Student: The target is 40S ribosomal protein S25 from Lotharella: MVSKKSTRKITNLNTTFSKKISNLSPMIKNDILKEIKLKKVFTSLSISCLLNIKHSIILHIIEKLMFEKHLILIQYSTKEKFYILINPDII

The starting minibinder is: SKFDIPEVKNVFKKAERILKEKGFSKKEQEIILNIAKEIFDHLAELKEERGSKLTEEEFFQSPKVINKAMEIVEAVIEFFAERKNQ

Folding the sequences together gives this model.
Amino acid sequence: MVSKKSTRKITNLNTTFSKKISNLSPMIKNDILKEIKLKKVFTSLSISCLLNIKHSIILHIIEKLMFEKHLILIQYSTKEKFYILINPDII
Amino acid sequence: SKFDIPEVKNVFKKAERILKEKGFSKKEQEIILNIAKEIFDHLAELKEERGSKLTEEEFFQSPKVINKAMEIVEAVIEFFAERKNQ
């Protein structure tokens, strides 16, 4: 029978963890943007794996960049897509 | 059409040269060149959305615009080249 005493610690840790996620570090965001700018053409998984950052966070950043029209989405196949960074300052 | 502009044609000529040098098949070259066409279509749309007063010809004759477009096309080619070597 596995011990149940760690359940209370997990609850408190989850609350702290939620606060950290909602207050995404500007340093982490800048690391993601730096890698996107460097690669220019990428998949969300490639950025997630390279930086060891949760995939959902990468998707959130991509969504905002797509909304601002900084990225083109290319659907290469039914299961593969990649993004192309268009530099808006050339407009 | 924007694809008749000499500076744009030069991008496609350079892209074709690079694709052949890297050993891409005709099918792969066609796919990548079509993506390059989508890039130019998107840039033209961004130009219009931003209210540019330049004609399409004037816009794509700009060295800043064309050199950036070529950088993006080259990045696409490198993306596919990396996948080819896996």

Where do they meet?

Tutor: Binder helices 2 and 4 lie across target strands bearing I72, I74, Y76, F82 and I84. The target's I86, I90 and I91 extend this hydrophobic surface, while its K69 and E80 form salt bridges with the binder. All structures and binding outcomes here are computed predictions, not measurements. Each variant is compared with the template, the best design so far.

Student: Binder E38, in helix 2, only grazes target I74. Should I expect E38G to boost binding?

Tutor: No, expect a large decline. G38 makes no steady contact, and binder F59 loses target I91. Glycine probably destabilises the helix by making its backbone more flexible.

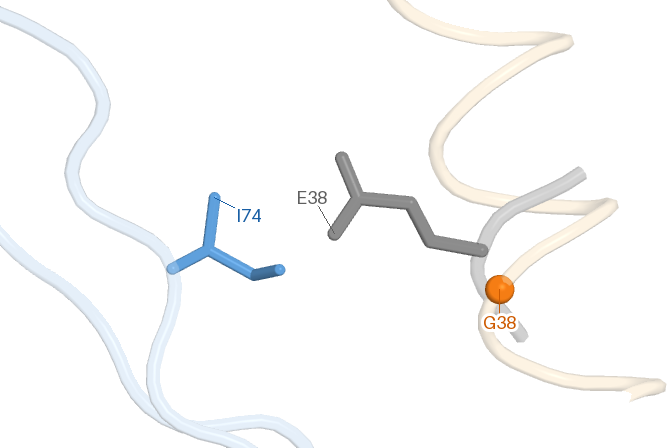
E38G beside target I74, with the old side chain gray, the new one orange and target residues blue. Only one of the repeated predictions is pictured each time, with dashes for its possible hydrogen bonds; the description keeps to bonds found in a majority of the models.

Student: Binder I39 rests on target I84, while binder K64 touches target I90 and hydrogen-bonds to the D89 backbone. What does I39L+K64E do?

Tutor: It reduces predicted binding. L39 has no steady contact, E64 only brushes I90, and binder I72 and A75 lose target I86 and K40, respectively. Altered branching or repulsion from D89 could be responsible.

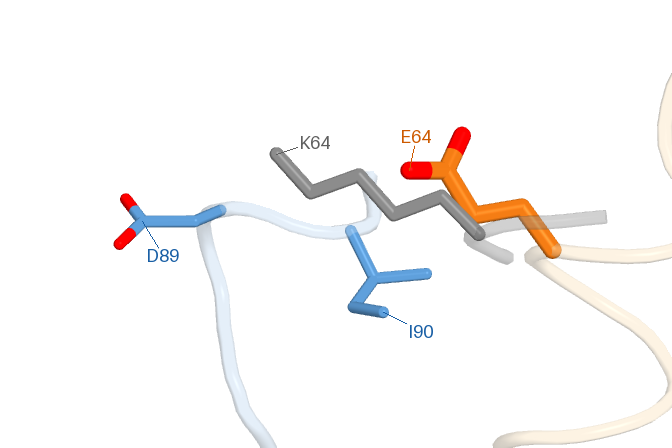
K64E beside target D89 and I90.

Student: Binder I72, in helix 4, sits against target I86. Does I72F make it bind better?

Tutor: No, it is predicted to bind far worse. F72 reaches target I86 and I90, and binder R83 gains a hydrogen bond to target Y76, but binder K68 and A75 lose target N87 and K40. The bulky ring may shift the helix.

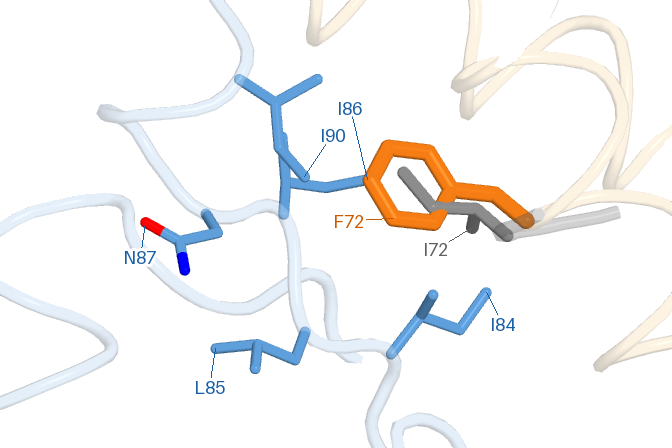
I72F among target I84, I86, N87 and I90.

Student: Binder F80, in helix 4, contacts target Y76 and F82. Should I expect a boost from F80V?

Tutor: Yes, a boost is likely, and this becomes the template. V80 keeps both partners. Binder I35 gains target Y76 and binder H42 gains target K69, although contacts with target N87 and K40 are lost. A smaller hydrophobic residue may let helix 2 settle closer.

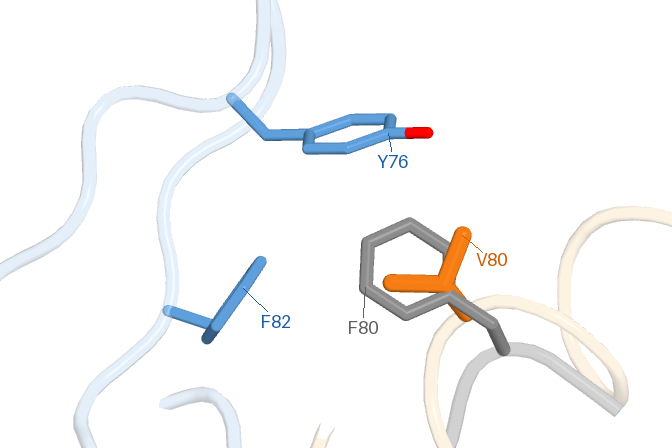
F80V beside target Y76 and F82.

Student: Binder L46, in helix 2, touches target I86 and I91. Summarise the consequence of L46W.

Tutor: Essentially unaltered predicted binding. W46 keeps I91 but loses I86, so the extra bulk appears to buy nothing.

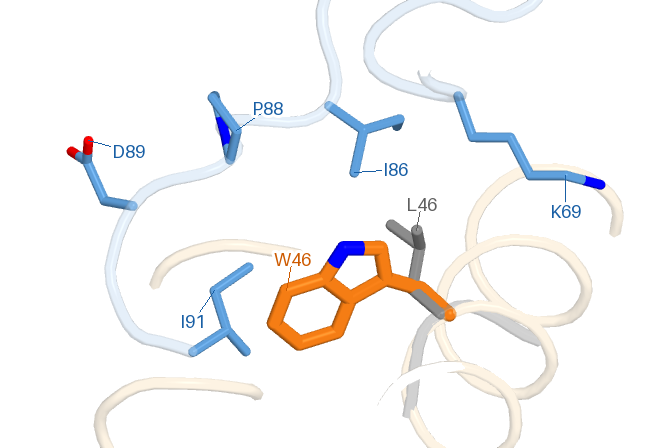
L46W near target K69, I86 and I91.

Student: Binder K68, in helix 4, leans on target I90. Does K68I improve binding?

Tutor: No, predicted binding stays about the same. I68 keeps that contact, while binder K64 loses its hydrogen bond to target D89. Isoleucine may simply substitute for lysine's hydrocarbon stem.

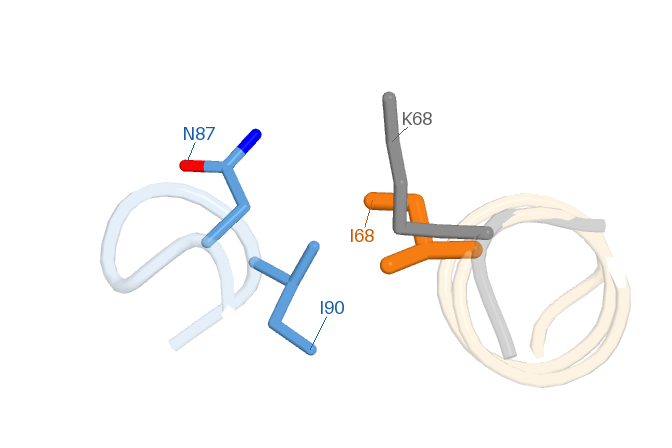
K68I beside target N87 and I90.

Student: Binder I35, in helix 2, meets target I74 and Y76, and binder K68 meets target I90. Should I expect I35L+K68R to help?

Tutor: No, expect a steep decline. The binder cannot be placed reliably, so no contacts explain it. Leucine might fit the strands poorly, but arginine could also be responsible.

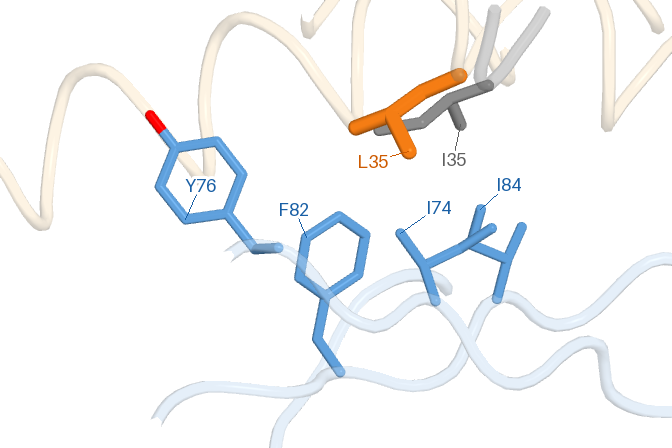
I35L with target I74, Y76, F82 and I84.

Student: Binder E38 skims target I72 and I74, while binder F79 nestles against target V41, F42 and F82. What follows from E38D+F79L?

Tutor: Greatly reduced predicted binding, with no trustworthy arrangement of the complex. Aspartate suits helices poorly, and leucine lacks phenylalanine's broad ring, so either mutation might be costly.

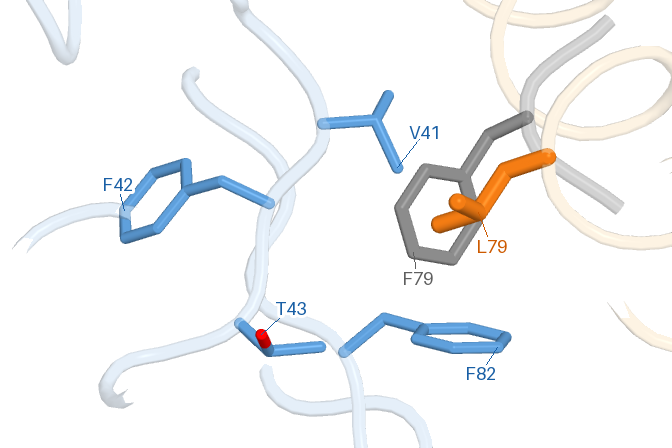
F79L with target V41, F42, T43 and F82.

Student: Binder R50, in helix 2, touches target I91 and hydrogen-bonds to the P88 backbone. Binder K68 still contacts target I90. Does R50K+K68Y bind better?

Tutor: Yes, predicted binding goes up, and both mutations join the template. K50 keeps only I91. Y68 keeps I90, lies against target N87 and hydrogen-bonds to its backbone. That may outweigh binder K64 losing its bond to target D89 and binder I72 losing target I86, though neither mutation is tested alone.

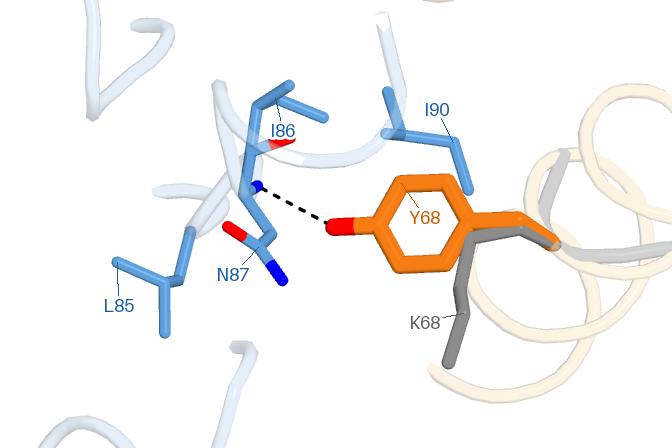
K68Y beside target L85, I86, N87 and I90.

Student: Binder H42, in helix 2, contacts target K69, I72 and I86 and hydrogen-bonds to the K69 backbone. Should I expect H42A to boost binding?

Tutor: Yes, a boost is likely, and H42A is carried forward. A42 retains target I72 and I86. Binder L43 gains target I86, binder L46 gains target N87, and binder K50 forms a salt bridge with target D89, while contacts with target I91 disappear. Alanine probably gives the helix room to reseat.

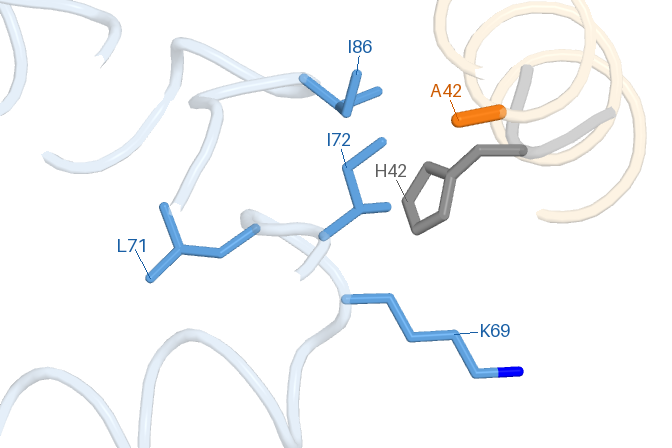
H42A among target K69, L71, I72 and I86.

Student: Binder E38 now rests on target I74, and binder A75, in helix 4, on target V41. Summarise the effect of E38M+A75Y.

Tutor: Little change in predicted binding. M38 keeps I74, and Y75 reaches target K39 and K40 instead of V41. Binder E45 gains a salt bridge to target K69 as binder K50 loses its own, so the changes may cancel.

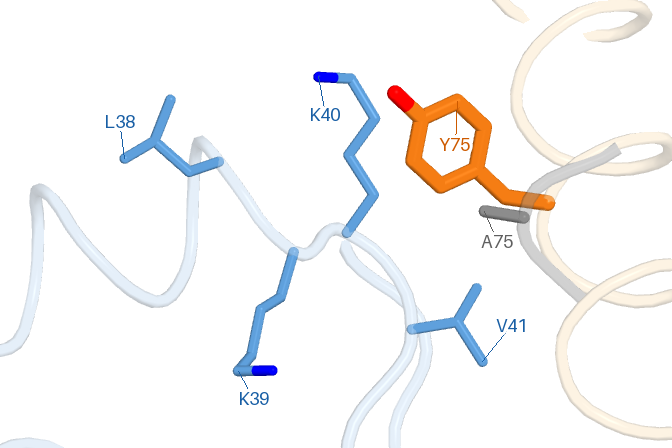
A75Y beside target L38, K39, K40 and V41.

Student: Binder E71, in helix 4, lies against target K40 in a salt bridge. Does E71D strengthen binding?

Tutor: No, modelled binding stays about level. The shorter D71 touches K40 without the bridge, suggesting that this charge pair contributes little.

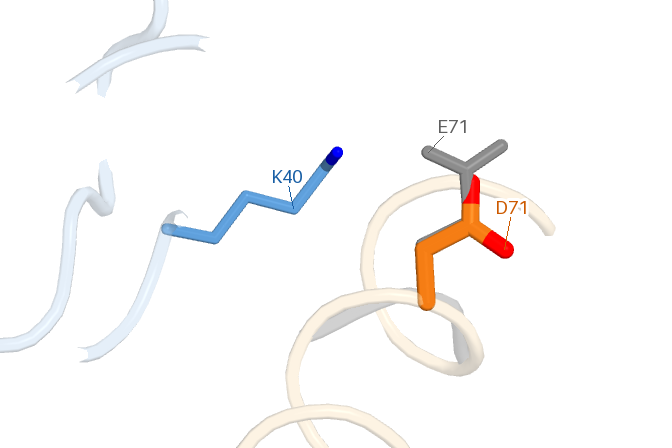
E71D beside target K40.

Student: Binder E49, in helix 2, pairs similarly with target K69. Should I expect a gain from E49L?

Tutor: No, expect no real change. L49 loses the salt bridge but keeps the contact, perhaps compensating by covering lysine's hydrocarbon portion.

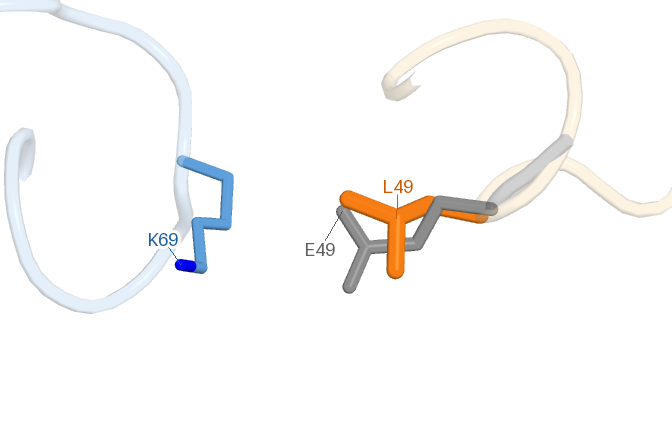
E49L beside target K69.

Student: With binder E38 still against target I74, what does E38M do alone?

Tutor: It leaves predicted binding much the same. M38 keeps I74, while binder L46 loses target I86. Extra hydrophobicity seems unnecessary here, and the comparison suggests A75Y also adds little.

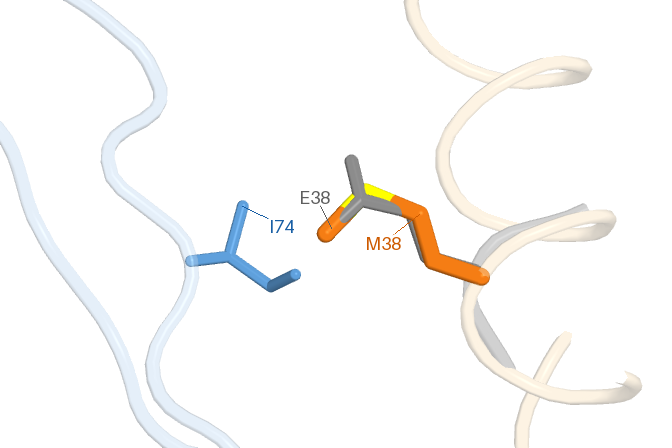
E38M beside target I74.

Student: Binder I35 spans target I74 and Y76. Does I35V bind better?

Tutor: No, predicted binding is about the same. V35 keeps only I74, but binder I32 picks up Y76, which may offset the shorter side chain.

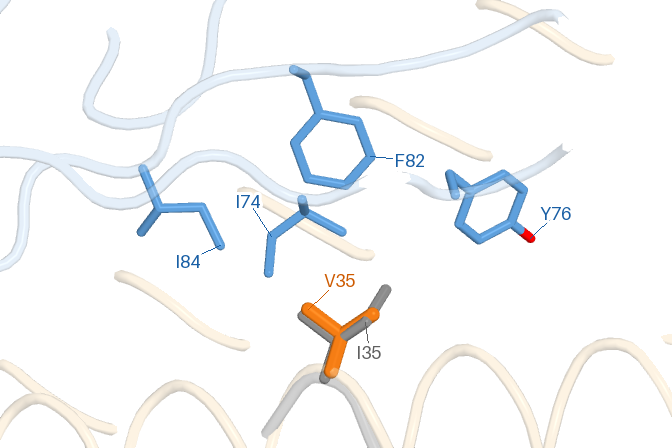
I35V near target I74, Y76, F82 and I84.

Student: Returning to binder E38 on target I74, should I expect E38R to help?

Tutor: No, expect similar binding. R38 keeps I74 and hydrogen-bonds to the backbone of target L73, while binder R83 loses its salt bridge with target E80. Glutamate, methionine and arginine all suit helices, unlike glycine and aspartate, so helix stability may matter more here than charge.

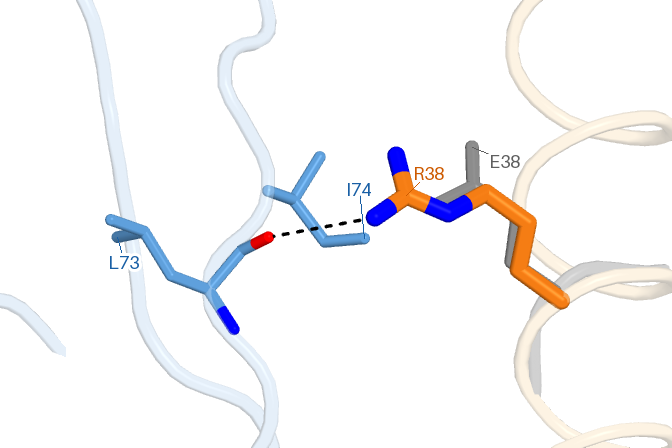
E38R beside target L73 and I74.

Student: Binder L43, in helix 2, touches target I86. Summarise the consequence of L43F.

Tutor: Essentially unaltered predicted binding. F43 keeps I86, and binder I72 replaces binder E71 in packing against target K40. The ring apparently fits but finds no new partner.

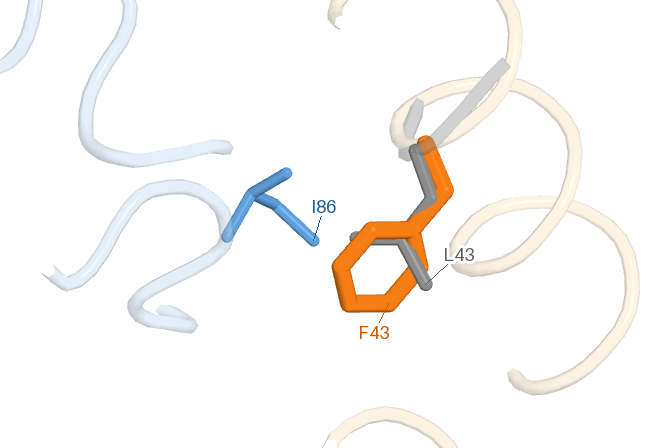
L43F beside target I86.

Student: Which design comes out best?

Tutor: The one carrying H42A+R50K+K68Y+F80V, predicted to bind far better than the start, with a confidently modelled interface: SKFDIPEVKNVFKKAERILKEKGFSKKEQEIILNIAKEIFDALAELKEEKGSKLTEEEFFQSPKVINYAMEIVEAVIEFVAERKNQ

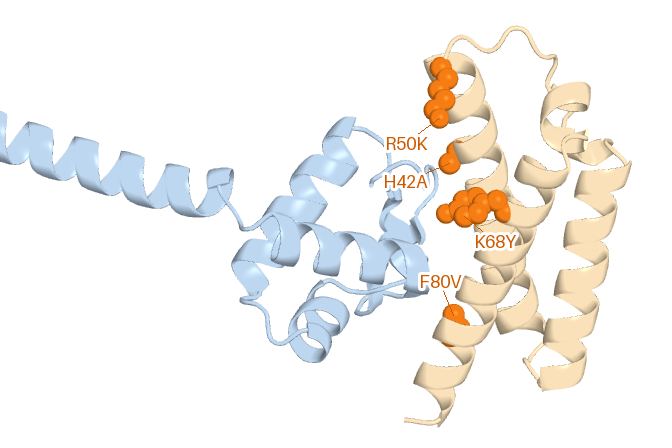
The final complex, with the target pale blue, the binder pale orange and side chains that differ from the start as orange spheres.

Student: What does this target want from a binder?

Tutor: The predictions favor two helices laying mostly modest hydrophobic side chains across its strands and adjoining loops. In helix 2, binder I31, I35 and I39 cover target I74, Y76 and I84, while binder L43 and L46 cover target I86. In helix 4, binder V76 meets target F82 and I84, and the ring of binder F79 spans target V41, F42, T43 and F82.

They favor small residues at binder positions 42 and 80, a helix-friendly one at 38, and K50 together with Y68. In the final model, that lysine pairs with target D89, while the tyrosine touches target K40 and P88 and hydrogen-bonds to the L85 backbone. The salt bridges from binder E49 and E71 appear individually dispensable.

The predictions argue against glycine at binder position 38, phenylalanine at 72, and the pairs I39L+K64E, I35L+K68R and E38D+F79L, whose individual effects remain unresolved. Extra bulk at binder 43, 46 or 75 brings no expected gain, so a close fit seems to count for more than size.